The target is a bacterial protein annotated simply as Toxin.

Target sequence: MKNFEWNEEKNKWLRERRDISFEEIAFYIENGGLLDTYKHPNQDRYHRQSIFVVRTDSYMYIVPYLEEESYYFLKTIIPHSRAKKRYSEGGK

Starting antibody, heavy-chain and light-chain variable domains: VH: QVQLQESGPGLVKPSETLSLTCAVSGYSSSFPRYLGWIRQPPGKGLEWIGSILDNEYTSYNPSLKSRVTISVDTSKNQFSLKLSSVTAADTAVYYCAGGEGFDLVFENWGQGTLVTVSS VL: QSVLTQPPSVSAAPGQKVTISCSGSSSSTARLDISWYQQLPGTAPKLLIYDNSKRLSGIPDRFSGSKSGTSATLGITGLQTGDEADYYCGTETSSELLVFGGGTKLEIK

Predicted starting complex, target first:
């Protein structure tokens, strides 16, 4: 797993507004919370854009990121009801 | 192809609510997308009003936030703008727009609709 | 105070080259990606450039974008009379807000 990087002003905003941080996401990715990874379907337009689907203790998230040569740059953390339904205990 | 089209009254009285709908078609990707409203007063620049991500998560321009609601009707493939307590300063061309990237970058725009706030 | 500052206007002759600047007001804008929009008279804005330098499919390569620190530049070469338009830079802030520059009117003389 490449190292994770992010914008710290965005991280502060996420903690304040969404009660989740990139540090927490990185922890869950590395400790069994990474449920899926997929690339943007339009690679011509959205080169290097990909998504981690991450389960935490409290919720499920989509985490858009850019893949660089030596690190993943995490862009934001989005609570996502479709991912919750798909990967929840009660759904498939 | 992706198409967006604004609709709603072109004339709104002061203190009332401006209400617009955007019909959206042609998106087939399941990837998260932004839908947003942008306005432009006559002869002036662009002002982002707000956006909704993945039909769920709204962000609003702080200068308008107390007066703005953006919502989605997925059964009709529409999203809407409500702007309450309007004044003459809210007279503008209103655009709806959409994009599928991770940033607020709008690759598809409606043609715009002029809304005039006048007695 | 505007987050993104653009000159109000630029002008050049057909066939020439122009650049349009977009300057961030703080060091935090150095990590933000810049987009560029063209607005022809009486029409909706049209996305030209995203991620600082990536052209949208169908945009001619005489349009280019670059960014260094808090400053971004739209370059247009081989100017045509049809390029006469308003040009806006835009960015998403760390707080998920979209901010546009004030716009630059390009006059072709």
């Amino acid at each position: 797993m490449k190292n994770f990087e992010w914008n710290e002003e965005k991280n502060k905003w996420l903690r304040e507004r969404r009660d989740i941080s990139f540090e927490e996401i990185a922890f869950y990715i590395e400790n069994g919370g990474l449920l899926d990874t997929y690339k943007h379907p339009n690679q011509d337009r959205y080169h290097r854009q990909s998504i981690f689907v991450v389960r935490t203790d409290s919720y499920m998230y989509i985490v858009p990121y850019l893949e660089e040569e030596s690190y993943y740059f995490l862009k934001t953390i989005i609570p996502h009801s479709r991912a919750k339904k798909r990967y929840s205990e009660g759904g498939k | 192809q992706v198409q967006l089209q604004e609709s709603g009254p072109g004339l709104v009285k002061p203190s009332e609510t401006l209400s617009l709908t955007c019909a959206v078609s042609g998106y087939s990707s399941s990837f998260p997308r932004y839908l947003g409203w942008i306005r432009q007063p006559p002869g002036k620049g662009l002002e982002w009003i707000g956006s909704i991500l993945d039909n769920e998560y709204t962000s609003y321009n702080p200068s308008l936030k107390s007066r703005v609601t953006i919502s989605v009707d997925t059964s009709k493939n529409q999203f809407s703008l409500k702007l309450s307590s309007v004044t003459a300063a809210d007279t503008a061309v209103y655009y709806c727009a959409g994009g599928e990237g991770f940033d607020l970058v709008f690759e598809n725009w409606g043609q715009g609709t002029l809304v005039t706030v006048s007695s | 105070q505007s987050v993104l500052t653009q000159p109000p206007s630029v002008s050049a002759a057909p066939g020439q080259k122009v650049t349009i600047s977009c300057s961030g007001s703080s060091s935090s804008t150095a990590r933000l990606d810049i987009s560029w929009y063209q607005q022809l008279p009486g029409t909706a804005p049209k996305l030209l450039i995203y991620d600082n330098s990536k052209r949208l499919s169908g945009i001619p390569d005489r349009f280019s974008g670059s960014k260094s620190g808090t400053s971004a530049t739209l370059g247009i070469t081989g100017l045509q009379t049809g390029d006469e338009a308003d040009y806006y830079c835009g960015t998403e802030t760390s707080s998920e807000l979209l901010v546009f520059g004030g716009g630059t009117k390009l006059e072709i003389k």

Every effect on binding described here, like every structure, comes from a computer calculation and not from a laboratory measurement.

Take the starting antibody as the first parent sequence, the name used here for the best design so far, and number residues sequentially along each chain. Heavy-chain F102 sits in CDR-H3, against target residues Q49, S50, I51 and P64. Light-chain S94, in CDR-L3, touches E9 and K10. What happens when one variant carries both heavy-chain F102W and light-chain S94F?

Prediction: the pair is expected to help. W102 still packs on Q49, I51 and P64, reaches L66 and K75 as well, and adds hydrogen bonds to the backbone of Q49 and S50. F94 keeps its backbone hydrogen bond to K10 and extends its packing to N7. Larger aromatic surfaces probably suit both places, though the two are not separated. Both mutations enter the parent sequence.

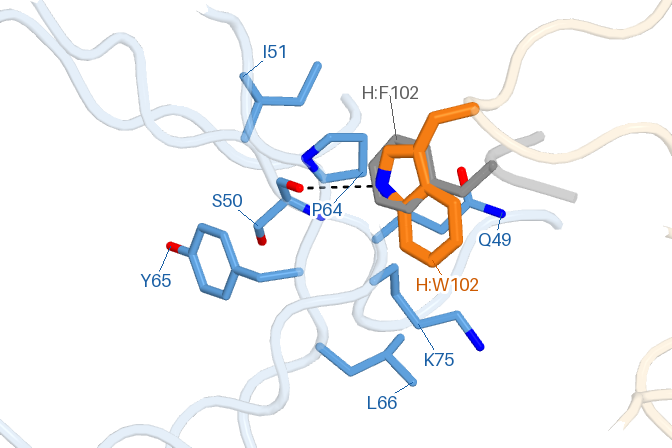
Close-up of heavy-chain F102W, with the old side chain in gray, the new one in orange and target residues including Q49, I51, P64 and L66 in blue. Each close-up shows one of several predicted models, with close polar atoms joined by dashes; the text follows the consensus of the predictions, so the two can differ.

Next, consider two heavy-chain loops. F31 in CDR-H1 lies across Y38, K39, H40, P41, Q49, S50 and I51 of the target, while D54 in CDR-H2 pairs with R82 and hydrogen-bonds to H80. Does a variant with heavy-chain F31W and D54P improve on the parent sequence?

Prediction: this variant is disfavored by the calculation. W31 keeps much of the packing and gains a hydrogen bond to H40, but loses Y38 and Q49. P54 holds no lasting contact with the target. Uncharged proline cannot replace the salt bridge to R82, which may account for part of the loss. The parent sequence stays as it is.

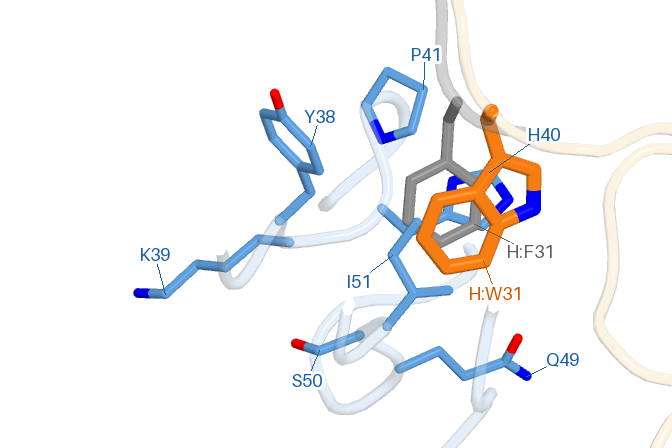
Close-up of heavy-chain F31W beside target residues Y38, H40, P41 and I51.

Heavy-chain L53, in CDR-H2, rests on target I78. Light-chain E96, in CDR-L3, forms salt bridges with K10 and R18, packs on W13 and hydrogen-bonds to T76. What would you expect from heavy-chain L53I together with light-chain E96Y?

Prediction: the combined effect is strongly negative. The model does not settle on a trustworthy placement for this variant, so its new contacts cannot be read. One plausible factor is charge: tyrosine cannot form the salt bridges that glutamate makes with K10 and R18. Neither mutation is kept.

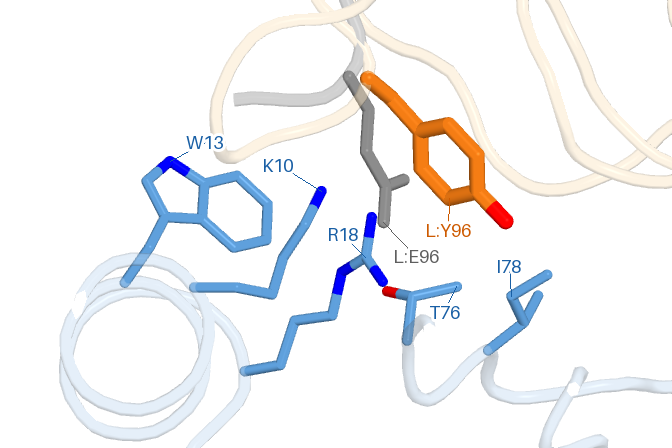
Close-up of light-chain E96Y near target residues K10, W13, R18 and T76.

Now look at heavy-chain N55 in CDR-H2, which only grazes target R82, and heavy-chain E100 in CDR-H3, which packs on Y46 and uses its backbone to hydrogen-bond with H40 and Y46. How do N55F and E100L fare together?

Prediction: the variant is computed to be about neutral, so it does not replace the parent sequence. F55 finds no stable partner. L100 still packs on Y46, and its backbone now bonds to Q49 instead. Because E100's hydrogen bonds come from the backbone, its side chain may matter little here.

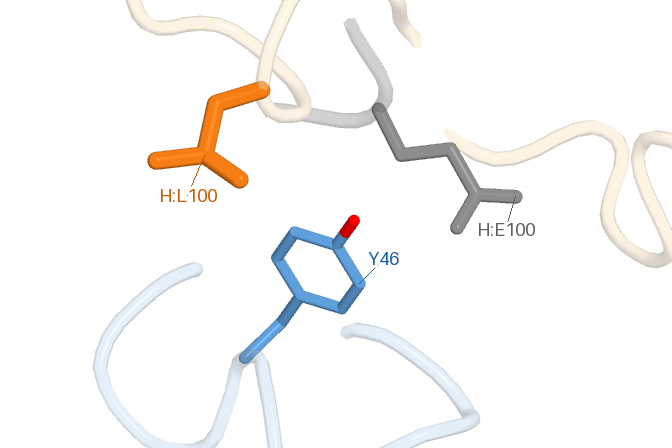
Close-up of heavy-chain E100L at target residue Y46, with the old binder laid onto the new pose.

Return to D54 and its CDR-H2 neighbor E56, whose side chain hydrogen-bonds to H80, S81 and the backbone of S81 and R82. Can heavy-chain D54S plus E56R do the same job?

Prediction: the two mutations together are expected to hurt. S54 makes no lasting contact, and R56 retains only its packing on H80. The likely problem is charge, since the variant gives up two acidic side chains near R82 and adds a basic one. The parent sequence is unchanged.

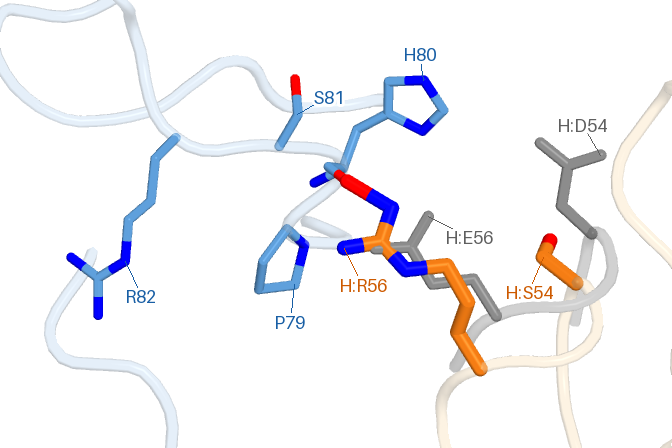
Close-up of heavy-chain E56R and D54S around target residues P79, H80, S81 and R82.

In the current parent sequence, heavy-chain D103 of CDR-H3 hydrogen-bonds to target Q49. What if it becomes glutamate, D103E, while heavy-chain L53, still on I78, becomes histidine, L53H?

Prediction: the effect is negative. E103 trades Q49 for a salt bridge and packing with K75, but H53 loses I78. The whole pose also shifts: F31 leaves Y38, K39 and H40, while D54 pairs with R86. Histidine, more polar than leucine, may be a poorer match for I78. Neither change is carried forward.

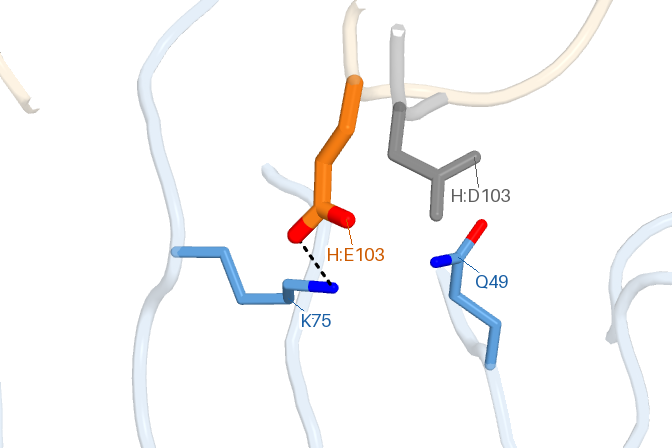
Close-up of heavy-chain D103E near target residues Q49 and K75.

Threonine is another candidate for position 54. Suppose heavy-chain D54T is joined by heavy-chain V105F, in a part of CDR-H3 that barely meets target R45. Does the extra aromatic ring make up for the missing acid?

Prediction: this combination is computed to be unfavorable. F105 does pack on Y46, and E107 gains packing on R45. Yet T54 only grazes I62, leaving H80 and R82 without their former partner, and E100 loses its backbone bond to Y46. The lost negative charge near R82 could outweigh the new packing. The parent sequence holds.

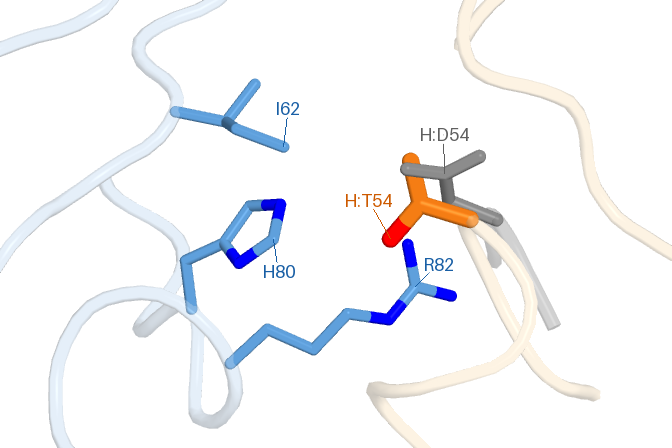
Close-up of heavy-chain D54T near target residues I62, H80 and R82.

The same D54T can be paired with a change at heavy-chain Y57, a CDR-H2 residue that hydrogen-bonds to R18 and packs on I78 and P79. What does Y57W do in that company?

Prediction: the variant is disfavored. W57 keeps P79 but loses R18 and I78, and T54 again has no steady contact. The pose moves, costing F31 its packing on K39 and H40, although P32 reaches H80 and W102 reaches H40. Tryptophan lacks tyrosine's hydroxyl group, which may explain the missing bond to R18. Neither mutation is adopted.

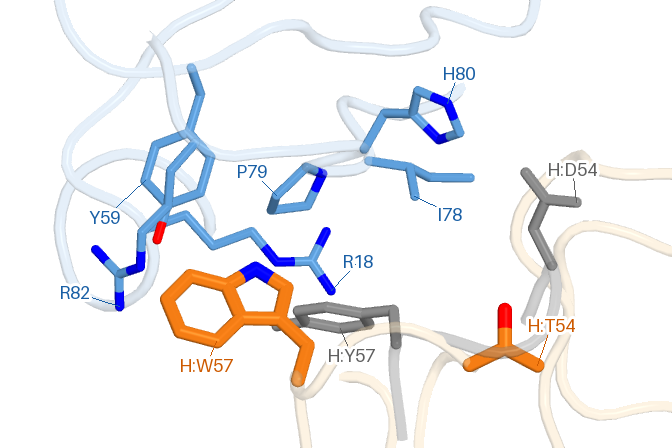
Close-up of heavy-chain Y57W and D54T near target residues R18, I78, P79 and H80.

What if the broad aromatic contact of heavy-chain F31 is replaced by a small polar side chain, F31N, while E56 becomes a large aromatic one, E56W?

Prediction: the pair is expected to hurt badly. N31 touches only P41. W56 packs on I62 and H80 but loses the hydrogen bonds to H80, S81 and R82. The pose shifts too, pulling L53 off I78 and D54 off H80. Asparagine probably offers too little nonpolar surface for the site F31 fills. The parent sequence remains in place.

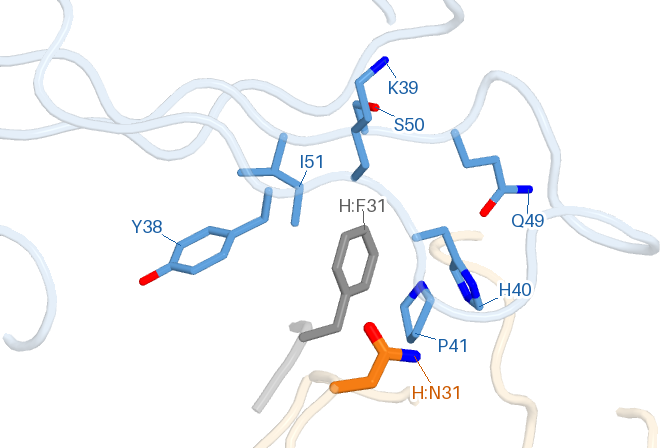
Close-up of heavy-chain F31N near target residues Y38, H40, P41 and I51.

Would a smaller, greasy side chain work better at position 56? This variant carries heavy-chain E56I and, in CDR-H1, S29A, where the original serine scarcely reaches P41.

Prediction: the calculation says no, and the effect is negative. I56 still packs on H80 but makes none of glutamate's hydrogen bonds, and D54 loses its contacts with H80. An isoleucine side chain cannot hydrogen-bond, a likely handicap beside S81 and R82. Both mutations are dropped.

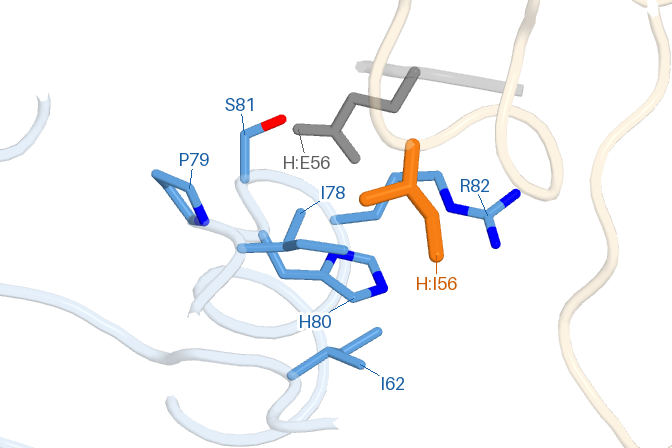
Close-up of heavy-chain E56I near target residues H80, S81 and R82.

Heavy-chain D103, bonded to Q49, can also have its charge reversed. What follows from D103K combined with heavy-chain S29N?

Prediction: together they are computed to be unfavorable. K103 packs on Q49 without the hydrogen bond, N29 has no lasting contact, and E100 loses its backbone bond to Y46. Loss of the D103–Q49 hydrogen bond may contribute, as it may have with glutamate. The parent sequence does not change.

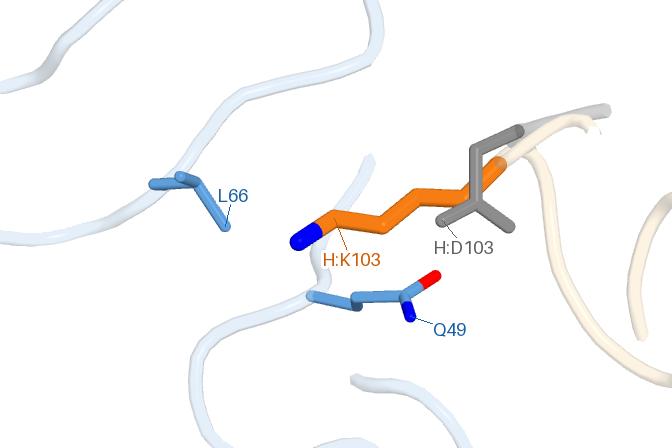
Close-up of heavy-chain D103K near target residues Q49 and L66.

Consider two conservative swaps: heavy-chain L53F, facing I78, and heavy-chain E107D in CDR-H3, where glutamate forms a salt bridge with R45 and a hydrogen bond to Y46. Do such small changes matter?

Prediction: the predicted effect is positive. F53 still packs on I78, and D107 keeps both of its partners. D54 meanwhile loses its packing on H80 and its salt bridge with R82, so the listed contacts do not explain the gain, nor do they show which mutation supplies it. L53F and E107D both join the parent sequence.

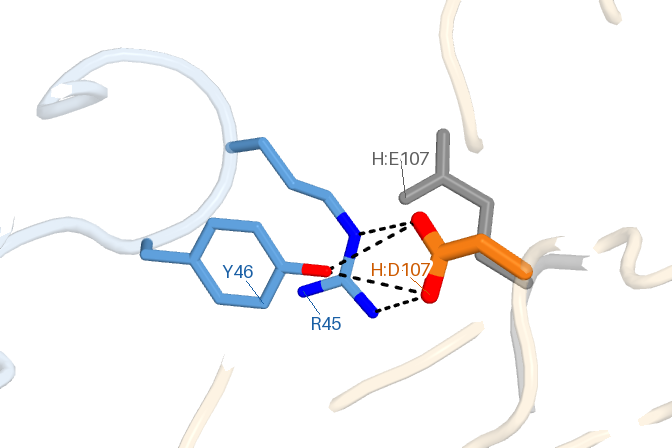
Close-up of heavy-chain E107D near target residues R45 and Y46.

On the light-chain, framework residue Y50 packs on R45 and hydrogen-bonds to its backbone, while S28 in CDR-L1 just brushes E9. How does a variant with S28D and Y50I compare?

Prediction: it is expected to hurt. I50 hardly reaches R45 and loses the hydrogen bond, while D28 places a negative charge near the negative E9. That repulsion may be part of the cost, even though D54 and E56 gain contacts at H80 and R82. The parent sequence keeps S28 and Y50.

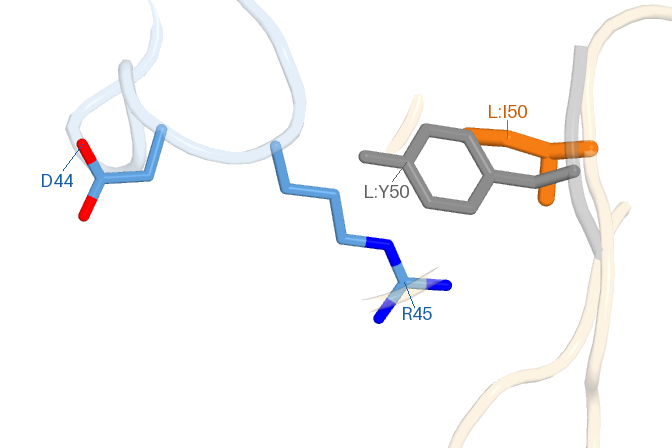
Close-up of light-chain Y50I near target residues D44 and R45.

Can a neighbor take over from F31? Here heavy-chain F31N comes with heavy-chain P32W, at a CDR-H1 position that packs on I51.

Prediction: the combination is disfavored by the calculation. W32 keeps I51 and adds Y38 and I62, but N31 is left with a marginal touch on R86, and W102 loses P64. The new tryptophan probably does not make up for the aromatic surface lost at position 31. Neither change is carried forward.

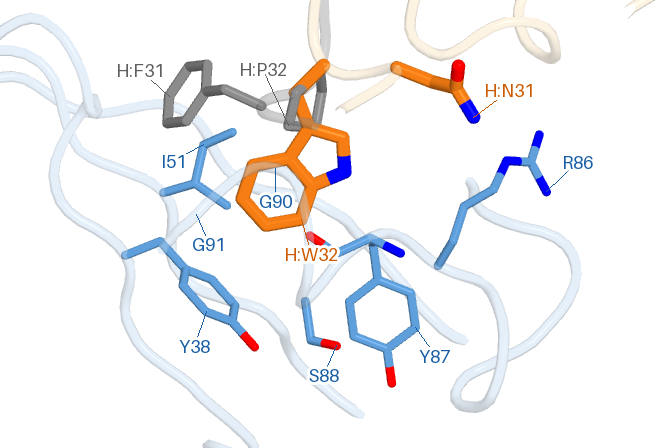
Close-up of heavy-chain F31N and P32W near target residues Y38, I51 and R86, with the old binder laid onto the new pose.

Light-chain F94, already part of the parent sequence, packs on N7, E9 and K10. Nearby in CDR-L1, R31 forms a salt bridge with E9. What do light-chain R31Y and F94N do together?

Prediction: their combined effect is negative. Y31 barely meets N7, and the salt bridge is gone. N94 gains a hydrogen bond to E9 and keeps K10, but no longer packs on N7. Losing the positive charge opposite E9 is one plausible cause. R31 and F94 stay.

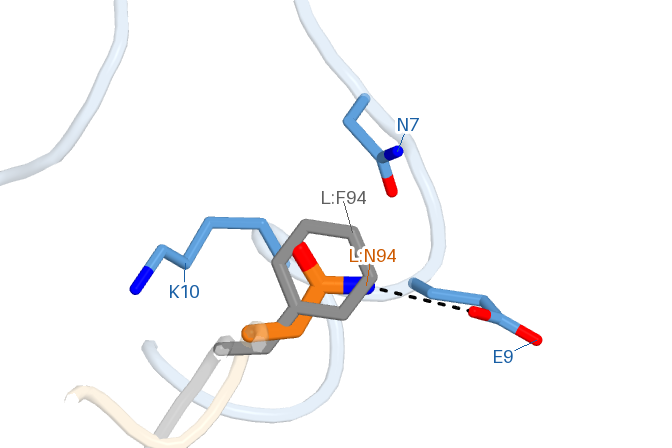
Close-up of light-chain F94N near target residues N7, E9 and K10.

Suppose position 94 loses its side chain altogether, with light-chain F94G, while heavy-chain D54, now only lightly touching I62 and H80, becomes leucine, D54L. What then?

Prediction: the variant is computed to be highly unfavorable. G94 keeps just the backbone hydrogen bond to K10. L54 packs on I62, and Y57 exchanges R18 for hydrogen bonds at P79 and H80. Glycine has no side chain to cover N7 and E9, a probable part of the loss. Both mutations are rejected.

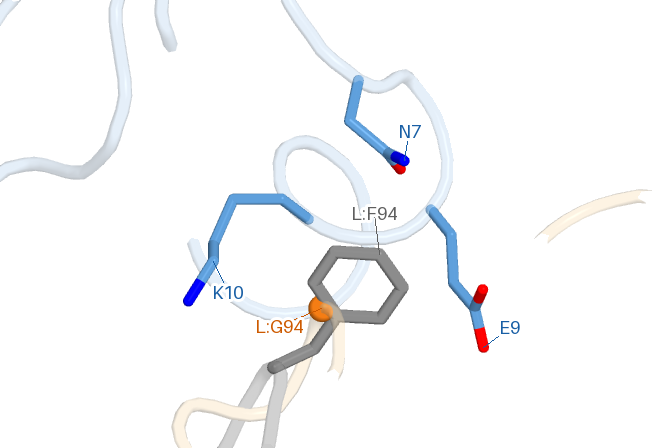
Close-up of light-chain F94G near target residues N7, E9 and K10.

Two residues without steady target contacts remain to be considered: heavy-chain R33 in CDR-H1 and light-chain K54 in CDR-L2. What do R33N and K54Y bring?

Prediction: this pair is favored. N33 still makes no contact, but Y54 packs on H47 and R48. Elsewhere, D54 regains packing on H80, E56 bonds to the backbone of R82, and light-chain D33 forms a salt bridge with K75. Replacing a positive lysine near R48 with an aromatic ring may help, although neither mutation is tested alone. Both are carried forward.

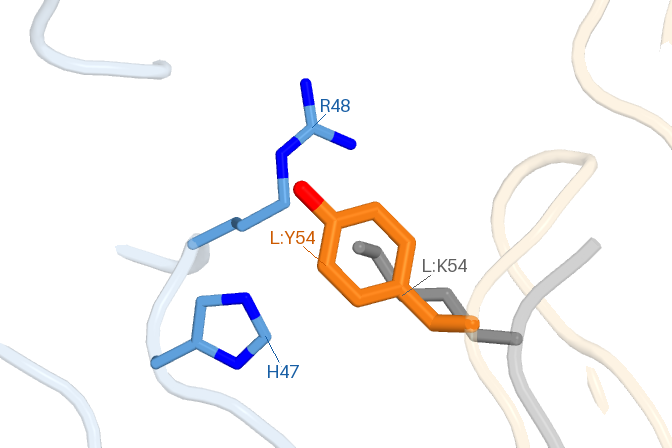
Close-up of light-chain K54Y near target residues H47 and R48.

The best design overall is therefore the parent sequence after this step, with heavy-chain R33N, L53F, F102W and E107D and light-chain K54Y and S94F. Its predicted improvement over the starting antibody is large.

Final antibody, heavy-chain and light-chain variable domains: VH: QVQLQESGPGLVKPSETLSLTCAVSGYSSSFPNYLGWIRQPPGKGLEWIGSIFDNEYTSYNPSLKSRVTISVDTSKNQFSLKLSSVTAADTAVYYCAGGEGWDLVFDNWGQGTLVTVSS VL: QSVLTQPPSVSAAPGQKVTISCSGSSSSTARLDISWYQQLPGTAPKLLIYDNSYRLSGIPDRFSGSKSGTSATLGITGLQTGDEADYYCGTETFSELLVFGGGTKLEIK

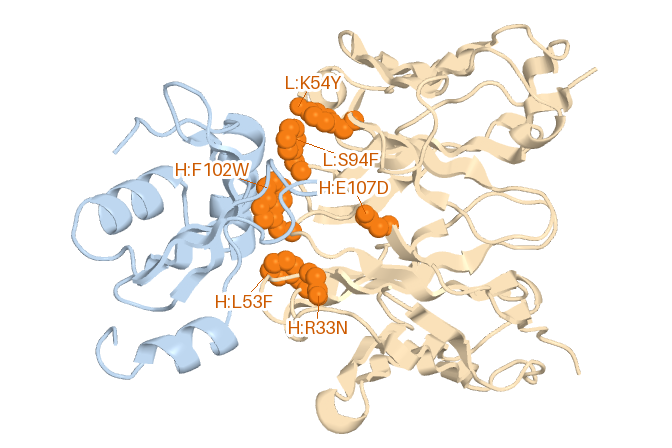
The whole final complex, with the target in pale blue, the binder in pale orange and the side chains that differ from the start as orange spheres.

What does this target want from a binder? The predictions favor aromatic side chains where the surface offers broad packing. Heavy-chain F31 covers Y38 through P41 and I51, and both replacements tried there, tryptophan and asparagine, appear only in unfavorable variants. W102 suits Q49, I51, P64 and L66, F53 suits I78, and light-chain F94 suits N7, E9 and K10, where asparagine and glycine fare worse in combination. Light-chain Y54 adds H47 and R48.

The predictions also favor acids facing the target's basic residues: heavy-chain D54 and E56 around H80, S81 and R82, D107 at R45, and light-chain E96 at K10 and R18. Every variant that replaces D54, E56 or E96 is disfavored, but always alongside a second mutation, so their individual worth remains uncertain. Heavy-chain D103 seems best left as aspartate, since neither glutamate nor lysine keeps its hydrogen bond to Q49. Tyrosine looks suitable at heavy-chain 57 and light-chain 50, with the same caution.

What to avoid, then, is removing acids near R82, placing a negative charge by E9, or trading the F31 contact for a small polar group. Heavy-chain E100 appears more tolerant, perhaps because its backbone does much of the work.